# Nanobody edits against a DtxR family repressor

The target is an iron (metal) dependent repressor of the DtxR family, from Eubacteriales.

Target sequence: MHSNESAEDYLEAILVLGTKLPVVRSVDVSNELGYKKSSVSIAMKNLREKKYITMTDAGYIYLTEEGKKIAESVYERHQFFTNILQELGVSKEIASKDACRIEHVISQESFEAIKNHFKK

Starting nanobody, numbered sequentially: QVQLVESGGGVVQAGGSLRLSCAASGSTISDAVMAWYRQAPGNVRRLVAAIGVGVGDTNYEDSVRGRFTISRDNAENTVSLQMNSLKPEDTAIYYCNVRYYSPKYGSVKESWGQGTQVTVSS

Backbone model:
């Protein structure tokens, strides 16, 4: 794990997979993100050490409250930017891809300002 | 927001059966992951069974696999847990849980029921 962006990607993936699958495992995260199993294994260990996730003996991944807060924040940004880009005429595929890039680099101050502008 | 109400708990002798039901209101559950958790005294709440969206993939705690069956009825907006061959160690408060995406809030939501007591006597 090299950056906070990587941790955010993993936490967001776990959150989203949890709305679809009965349980989330490392293989599900690997498939979702397209990352190598070894990289995902290291990332899960790091997230457990940071107390953002727990894992059962069977390998089931759960977000802690701290991990959920981070995952929800990143997910909110993704959905917001995907939606407004689509409203502006960007295709769903490009809007989602660009939202993914934006959601990790934008400051909270800038995100709140943009969100408040469109809320009005 | 989805509200959940469990029913069907009670006292049963070992080897017996019970069927728990969880009625959801406020939204349909067809696009939600539904689960049953249980909490024995002095223990943390643990997953018993879960059912995913769409195809309806299921998952069970090892100790209940083959004895318990989770199912959903999207027309009745309910999820059920059929519990067969009950053992004293199944004694716990059982909670219904839902996880879903809320387009209104742009977020993932989770709701819990109030819990229903299951007591298995020998």

Every structure and binding outcome described here is computed, not measured.

## R99F, Y101R and G106L

Is it correct to say that the R99F, Y101R, G106L mutant outperforms the starting binder? Incorrect; it is predicted to underperform. These CDR3 edits move a positive charge and add hydrophobic bulk. Neither sequence has a reliable placement on the target, so contacts cannot explain the loss. The starting binder remains the parent sequence.

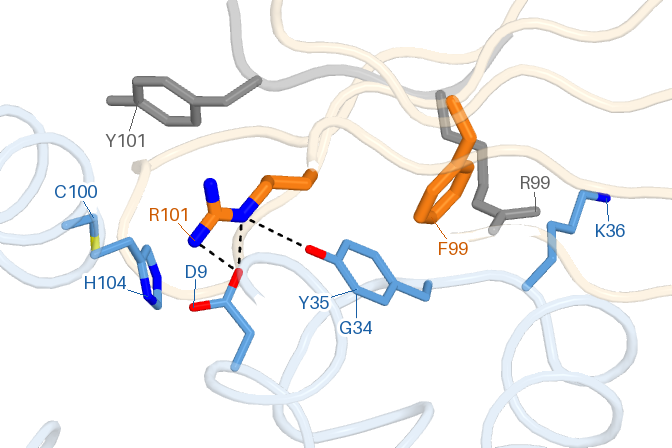
Y101R and R99F near target Tyr35, Lys36 and His104, with the old binder overlaid on the new pose (old side chains gray, new orange, target blue). Only one of the repeated predictions is pictured each time, with dashes for its possible hydrogen bonds; the discussion ignores those that don't recur across predictions.

## M34L

Is predicted binding lower or higher after M34L in CDR1? Much higher. The binder now settles into a credible pose, although Leu34 makes no lasting contact with the target. This position usually faces the nanobody's core, so the less flexible leucine may help by steadying the loops. The mutant becomes the parent sequence.

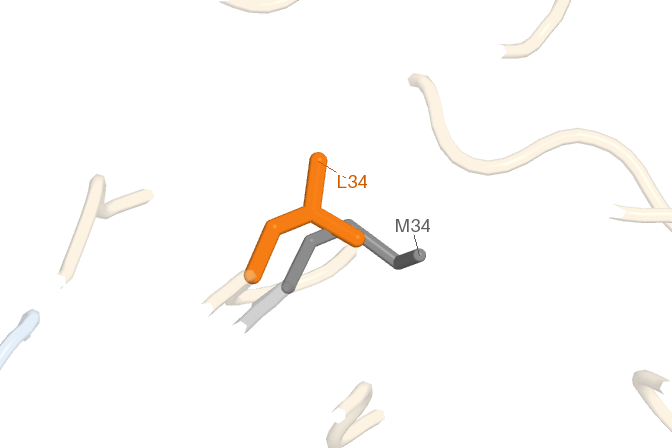
M34L, with no target residue near enough to draw.

## G106A, S107K and K109E

Would G106A, S107K and K109E in CDR3 be a step backward? No, a predicted step forward. The binder's Lys107 grazes target Glu72, whereas serine had no consistent contact, and the opposite charges may help. Ala106 loses glycine's faint touch on target Tyr75, and position 109 has no stable contact either way. Credit cannot be divided, and all three edits are kept.

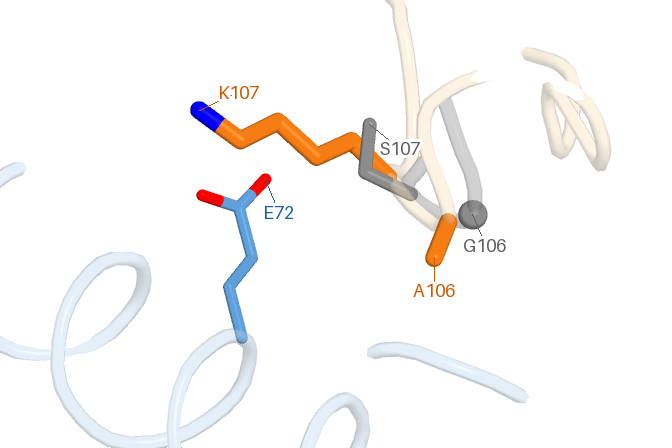
G106A and S107K, shown with target Glu72.

## D57L and P103E

Does the D57L, P103E mutant outperform the parent sequence? Yes, according to the prediction. In CDR2, Leu57 rests against Pro22 in a target loop, as aspartate did, and a hydrocarbon side chain plausibly suits that nonpolar ring better. Position 103 in CDR3 holds no steady contact before or after, but could contribute indirectly. Both edits carry forward.

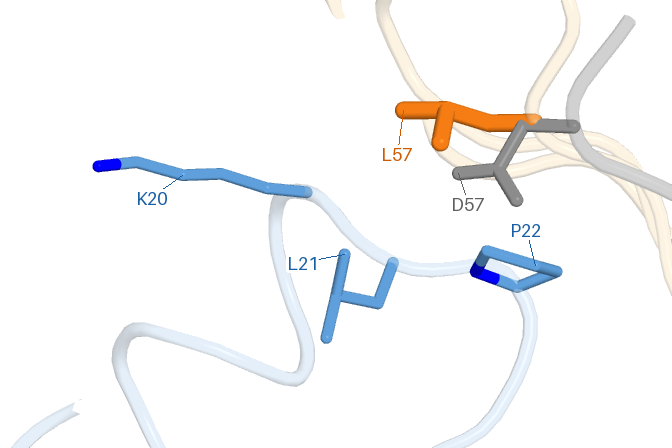
D57L beside target Lys20, Leu21 and Pro22.

## G52W, E103Y and K107N

Is modelled binding lower or higher after G52W, E103Y and K107N? Far lower, with no dependable pose. Gly52 in CDR2 lightly touches target Lys20, Leu21 and Pro22, probably leaving little room for tryptophan. Asn107 also removes the charge of a lysine that, in the parent sequence, packs against target Glu72. The binder's Glu103 has no contact to lose. None of these edits is kept.

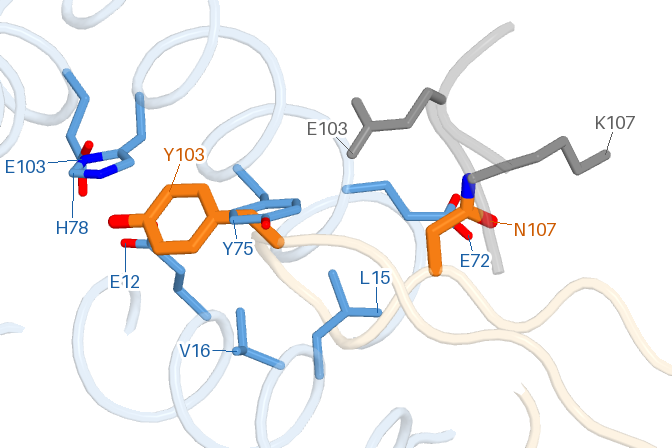
E103Y and K107N overlaid on the earlier pose, with target Leu15, Glu72 and Tyr75.

## V33W, L57Y and Y100Q

Would V33W, L57Y and Y100Q set the binder back? Yes, predicted binding worsens sharply and the pose becomes uncertain. Val33 in CDR1 nestles against target Thr19, Lys20 and Leu21, where a helix gives way to a loop, and Leu57 lies on target Pro22. Large aromatic rings may crowd either site. Tyr100 in CDR3 has no regular target contact. The parent sequence stays.

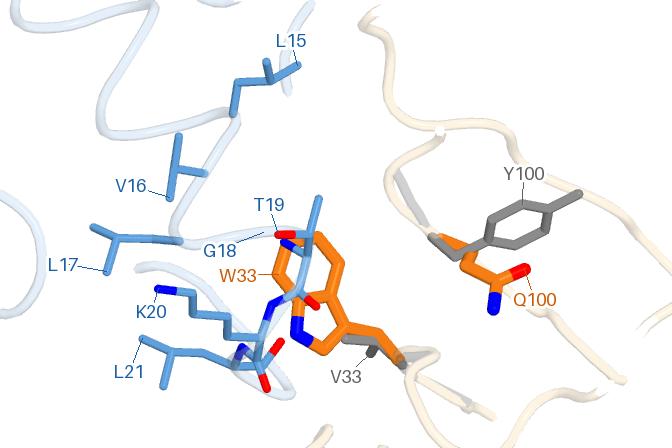
V33W and Y100Q overlaid on the earlier pose, near target Thr19, Lys20 and Leu21.

## V53Q, N59F and R99Q

Is it correct to say that the V53Q, N59F, R99Q mutant beats the parent sequence? Incorrect; it is predicted to do far worse and has no reliable pose. All three edits replace hydrogen-bonding residues. In CDR2, Val53 packs against target Lys20 and bonds to it backbone to backbone, while Asn59 lies against target Pro22 and Val23 and bonds to Tyr60. In CDR3, Arg99 bonds to the backbone of target Gly18.

Phenylalanine's side chain cannot replace the asparagine's bond, and glutamine may fall short of arginine's reach. Any of the edits could be responsible, and all are dropped.

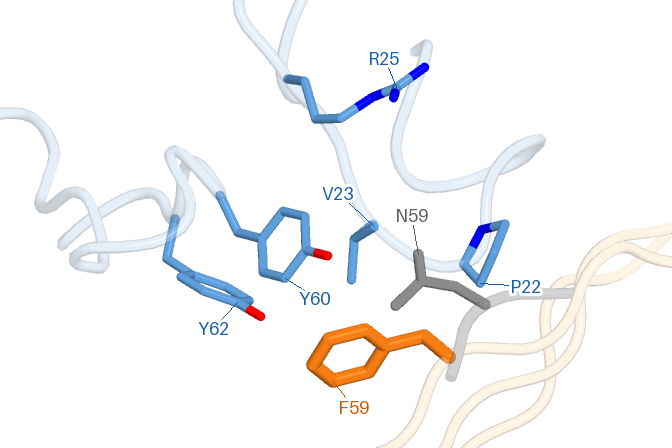
N59F among target Pro22, Val23 and Tyr60.

## V33N, A50F and T58M

Is expected binding lower or higher after V33N, A50F and T58M? Much lower, and the binder's placement is no longer clear. Asn33 puts a polar amide where valine packs against target Thr19 through Leu21. In CDR2, Ala50 sits against target Pro22 and Thr58 brushes it, so larger replacements may push that loop away. The parent sequence is unchanged.

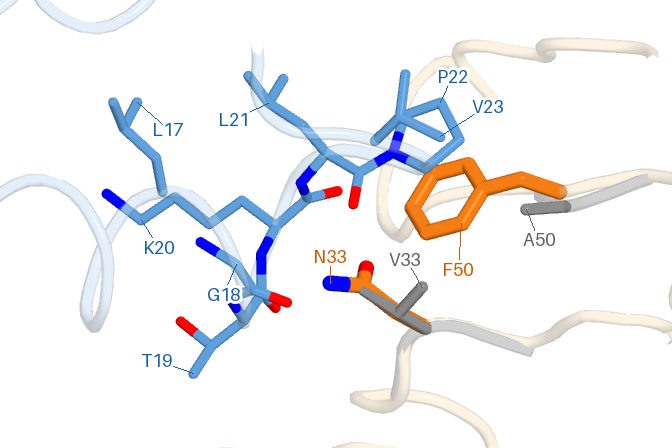
V33N and A50F overlaid on the earlier pose, with target Thr19, Lys20, Leu21 and Pro22.

## N59R, R99P and K107R

Would N59R, R99P and K107R be a step backward? Yes, a large predicted one, leaving no trustworthy pose. Arginine is much longer than the Asn59 that fits against target Pro22, Val23 and Tyr60. Pro99 cannot donate a hydrogen bond to target Gly18 and constrains the CDR3 backbone. Arg107 preserves the charge facing target Glu72, but its own effect is hidden. The edits are discarded.

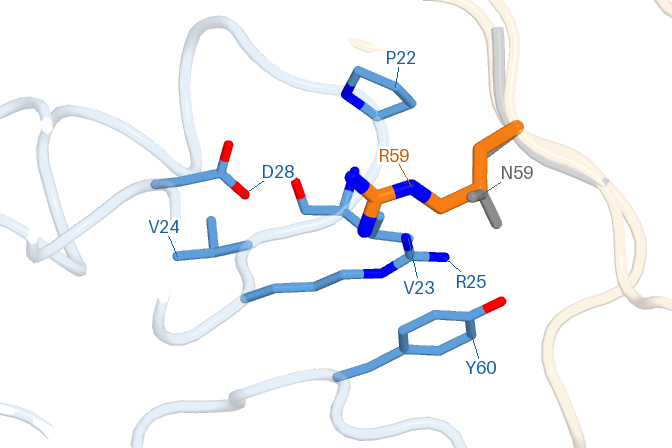
N59R overlaid on the earlier pose, near target Val23, Arg25 and Tyr60.

## A50F and G52L

Does the A50F, G52L mutant outperform the parent sequence? No; it is predicted to fall far behind, without a settled pose. The binder's Ala50 lies on target Pro22, and Gly52 skims target Lys20 through Pro22. Both replacements are hydrophobic but much bigger. Together with the earlier mutants at these positions, this suggests that CDR2 needs small residues to approach the loop. Neither edit is kept.

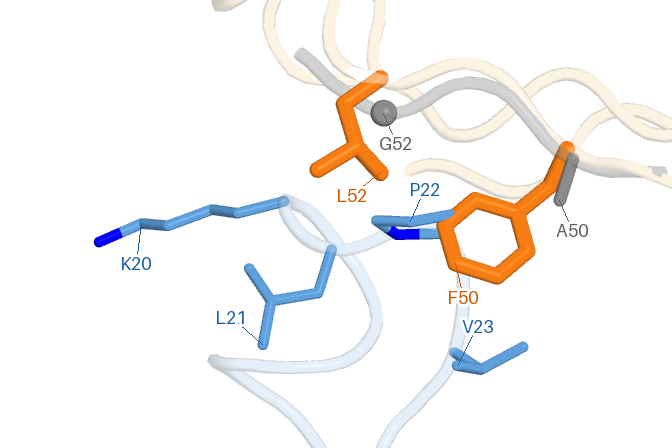
G52L and A50F overlaid on the earlier pose, against target Lys20, Leu21, Pro22 and Val23.

## D31G, I51V and N59V

Is predicted binding lower or higher after D31G, I51V and N59V? Lower, though the binder still has a defined pose. Gly31 in CDR1 and Val51 in CDR2 retain their predecessors' light contacts with target Thr19 and Pro22, respectively. Val59 packs against target Pro22, Val23 and Tyr60, but loses asparagine's hydrogen bond to that strand tyrosine.

CDR3 contacts change too. Arg99 gains a bond to the backbone of target Leu21, and Val108 meets target Thr19. However, Ala106 and Lys107 stop packing on target Glu76 and Glu72, and Val108 loses its backbone bond to target Lys68. The losses apparently outweigh the gains, and the parent sequence stands.

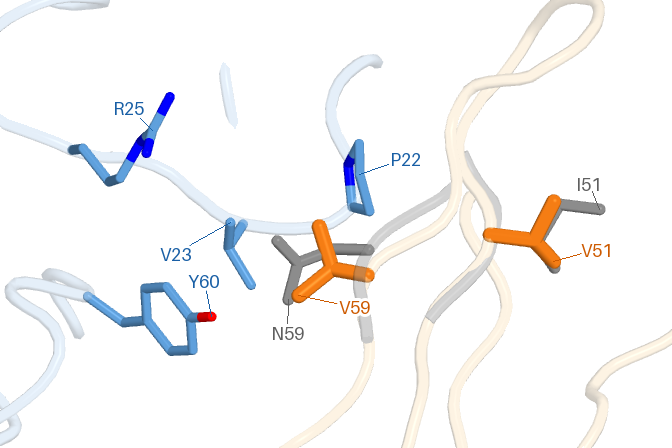
N59V and I51V with target Pro22, Val23 and Tyr60.

## K107Y

Would K107Y alone be a step backward? Yes, modelled binding worsens greatly and no convincing pose remains. The binder's Lys107 lies against Glu72 on a target helix, offering a flexible chain and a complementary charge. Tyrosine is neutral and has a rigid ring, so charge, shape or both may explain the loss. Lysine stays.

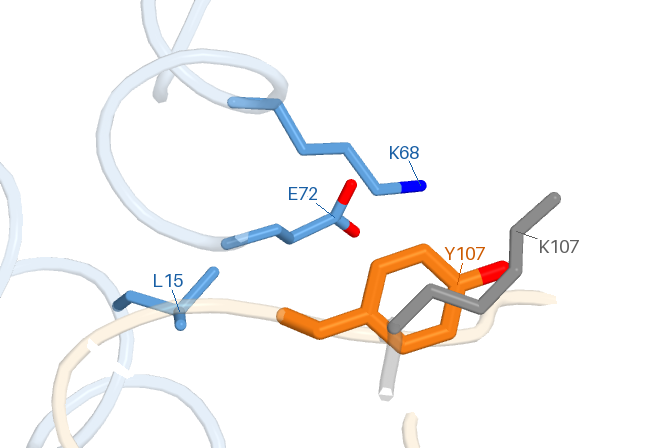
K107Y overlaid on the earlier pose, with target Leu15, Lys68 and Glu72.

## V33I, T58S and N59K

Is it correct to say that the V33I, T58S, N59K mutant improves on the parent sequence? Incorrect; its predicted binding is far weaker and its pose unresolved. Ile33 adds just one carbon against target Thr19 through Leu21, and Ser58 removes one beside target Pro22. Lys59 is the larger chemical change, replacing the short amide bonded to target Tyr60 with a long cation. It is a likely suspect, though the conservative edits are not cleared. All three are dropped.

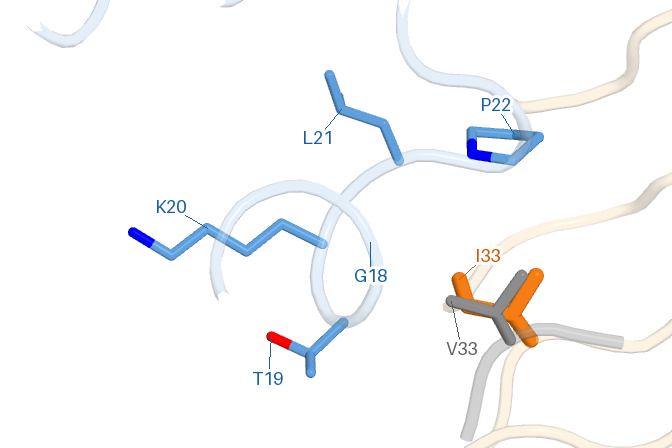
V33I beside target Thr19, Lys20 and Leu21.

## E103Y and V108Q

Is computed binding lower or higher after E103Y and V108Q? Far lower, with no secure placement. In CDR3, Val108 packs against target Leu15 and forms backbone hydrogen bonds with target Lys68 and Glu72. A longer, polar glutamine may suit the leucine poorly and displace that backbone. The binder's Glu103 has no steady contact, but E103Y appears in an earlier losing mutant too and may share the blame. The parent sequence remains.

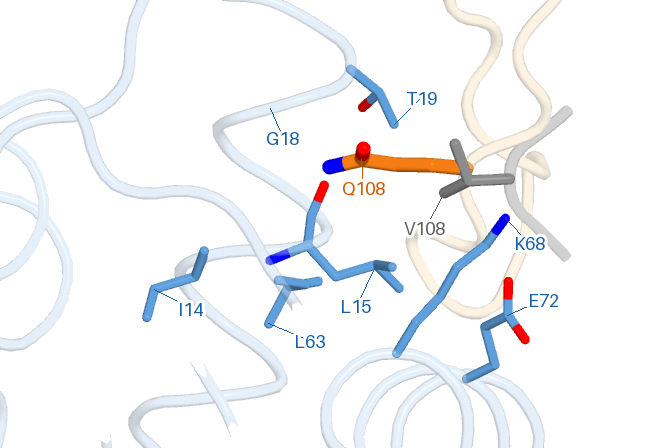
V108Q overlaid on the earlier pose, among target Leu15, Lys68 and Glu72.

## E110D

Would E110D set the binder back? No, the prediction is more like standing still. The edit shortens a CDR3 side chain while preserving its charge, and neither version has a lasting target contact. It is not adopted here.

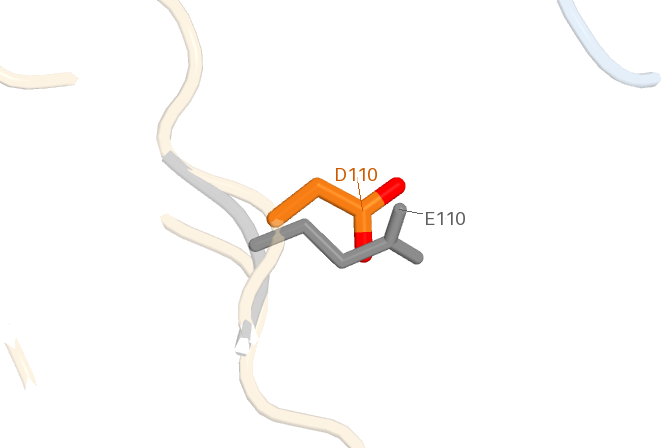
E110D, with no target residue close enough to show.

## V55P, S102D and E110D

Does the V55P, S102D, E110D mutant outperform the parent sequence? Yes, it is predicted to bind better. None of these positions steadily touches the target before or after, although the binder's Val108 gains packing against target Lys68. Pro55 might stiffen CDR2, and Asp102 might influence the shape of CDR3. Since E110D alone changes little, the benefit probably involves one or both of those edits, but direct contacts do not explain it. All three carry forward.

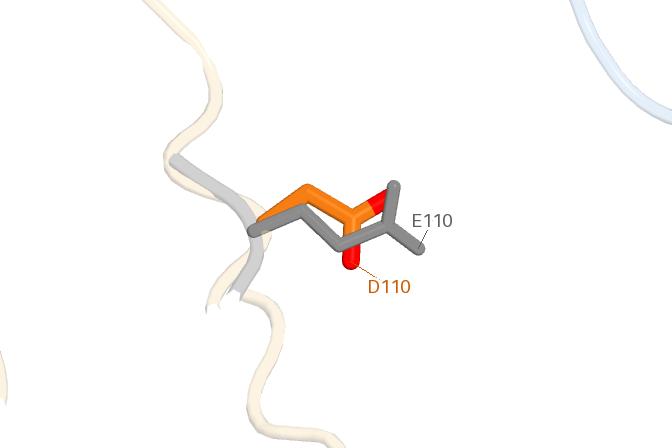
E110D in this mutant, with no target residue within drawing range.

## V53A and A106I

Is predicted binding lower or higher after V53A and A106I? Much lower, and the pose becomes unreliable. Ala53 could still make the backbone bond to target Lys20, but offers less surface than valine to pack against it. Ile106 adds branched bulk where alanine fits against Glu76 on a target helix. Either change could spoil the fit, and neither is kept.

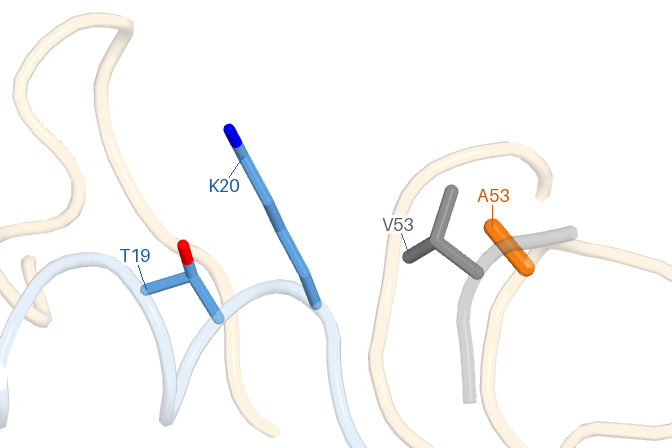
V53A overlaid on the earlier pose, next to target Thr19 and Lys20.

## What this target wants from a binder

The best design carries M34L, V55P, D57L, S102D, P103E, G106A, S107K, K109E and E110D. It has a confidently modelled interface and is predicted to bind far better than the start.

Final sequence: QVQLVESGGGVVQAGGSLRLSCAASGSTISDAVLAWYRQAPGNVRRLVAAIGVGPGLTNYEDSVRGRFTISRDNAENTVSLQMNSLKPEDTAIYYCNVRYYDEKYAKVEDSWGQGTQVTVSS

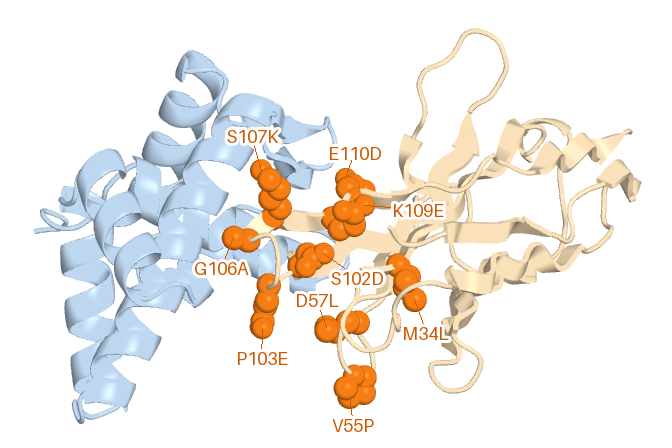
The whole final complex, with the target pale blue, the binder pale orange and side chains that differ from the start as orange spheres.

Around the target's Thr19 to Val23 stretch, the predictions favor a close, largely nonpolar fit. The binder supplies compact Val33 and Val53, small Ala50 and Gly52, and Leu57 against target Pro22. A short polar Asn59 adds a hydrogen bond to target Tyr60. Framework residues Leu47 and Tyr37, never edited, pack on target Tyr60 and bond to target Tyr62, respectively.

Along the target's helices, the predictions favor a CDR3 with long Arg99 reaching the Gly18 backbone, aromatic Tyr101 on Tyr75, small Ala106 on Glu76 and positive Lys107 on Glu72. The binder's hydrophobic Val108 packs on target Leu15 and Lys68, while its backbone bonds to target Lys68 and Glu72. Away from the interface, Leu34 is strongly favored over methionine.

The predictions disfavor extra bulk at binder positions 33, 50, 52 and 106, replacing Val53, Asn59 or Arg99, a polar side chain at 108, and tyrosine at 107. Only the last warning rests on an isolated edit; the others are inferred from mutants with several changes.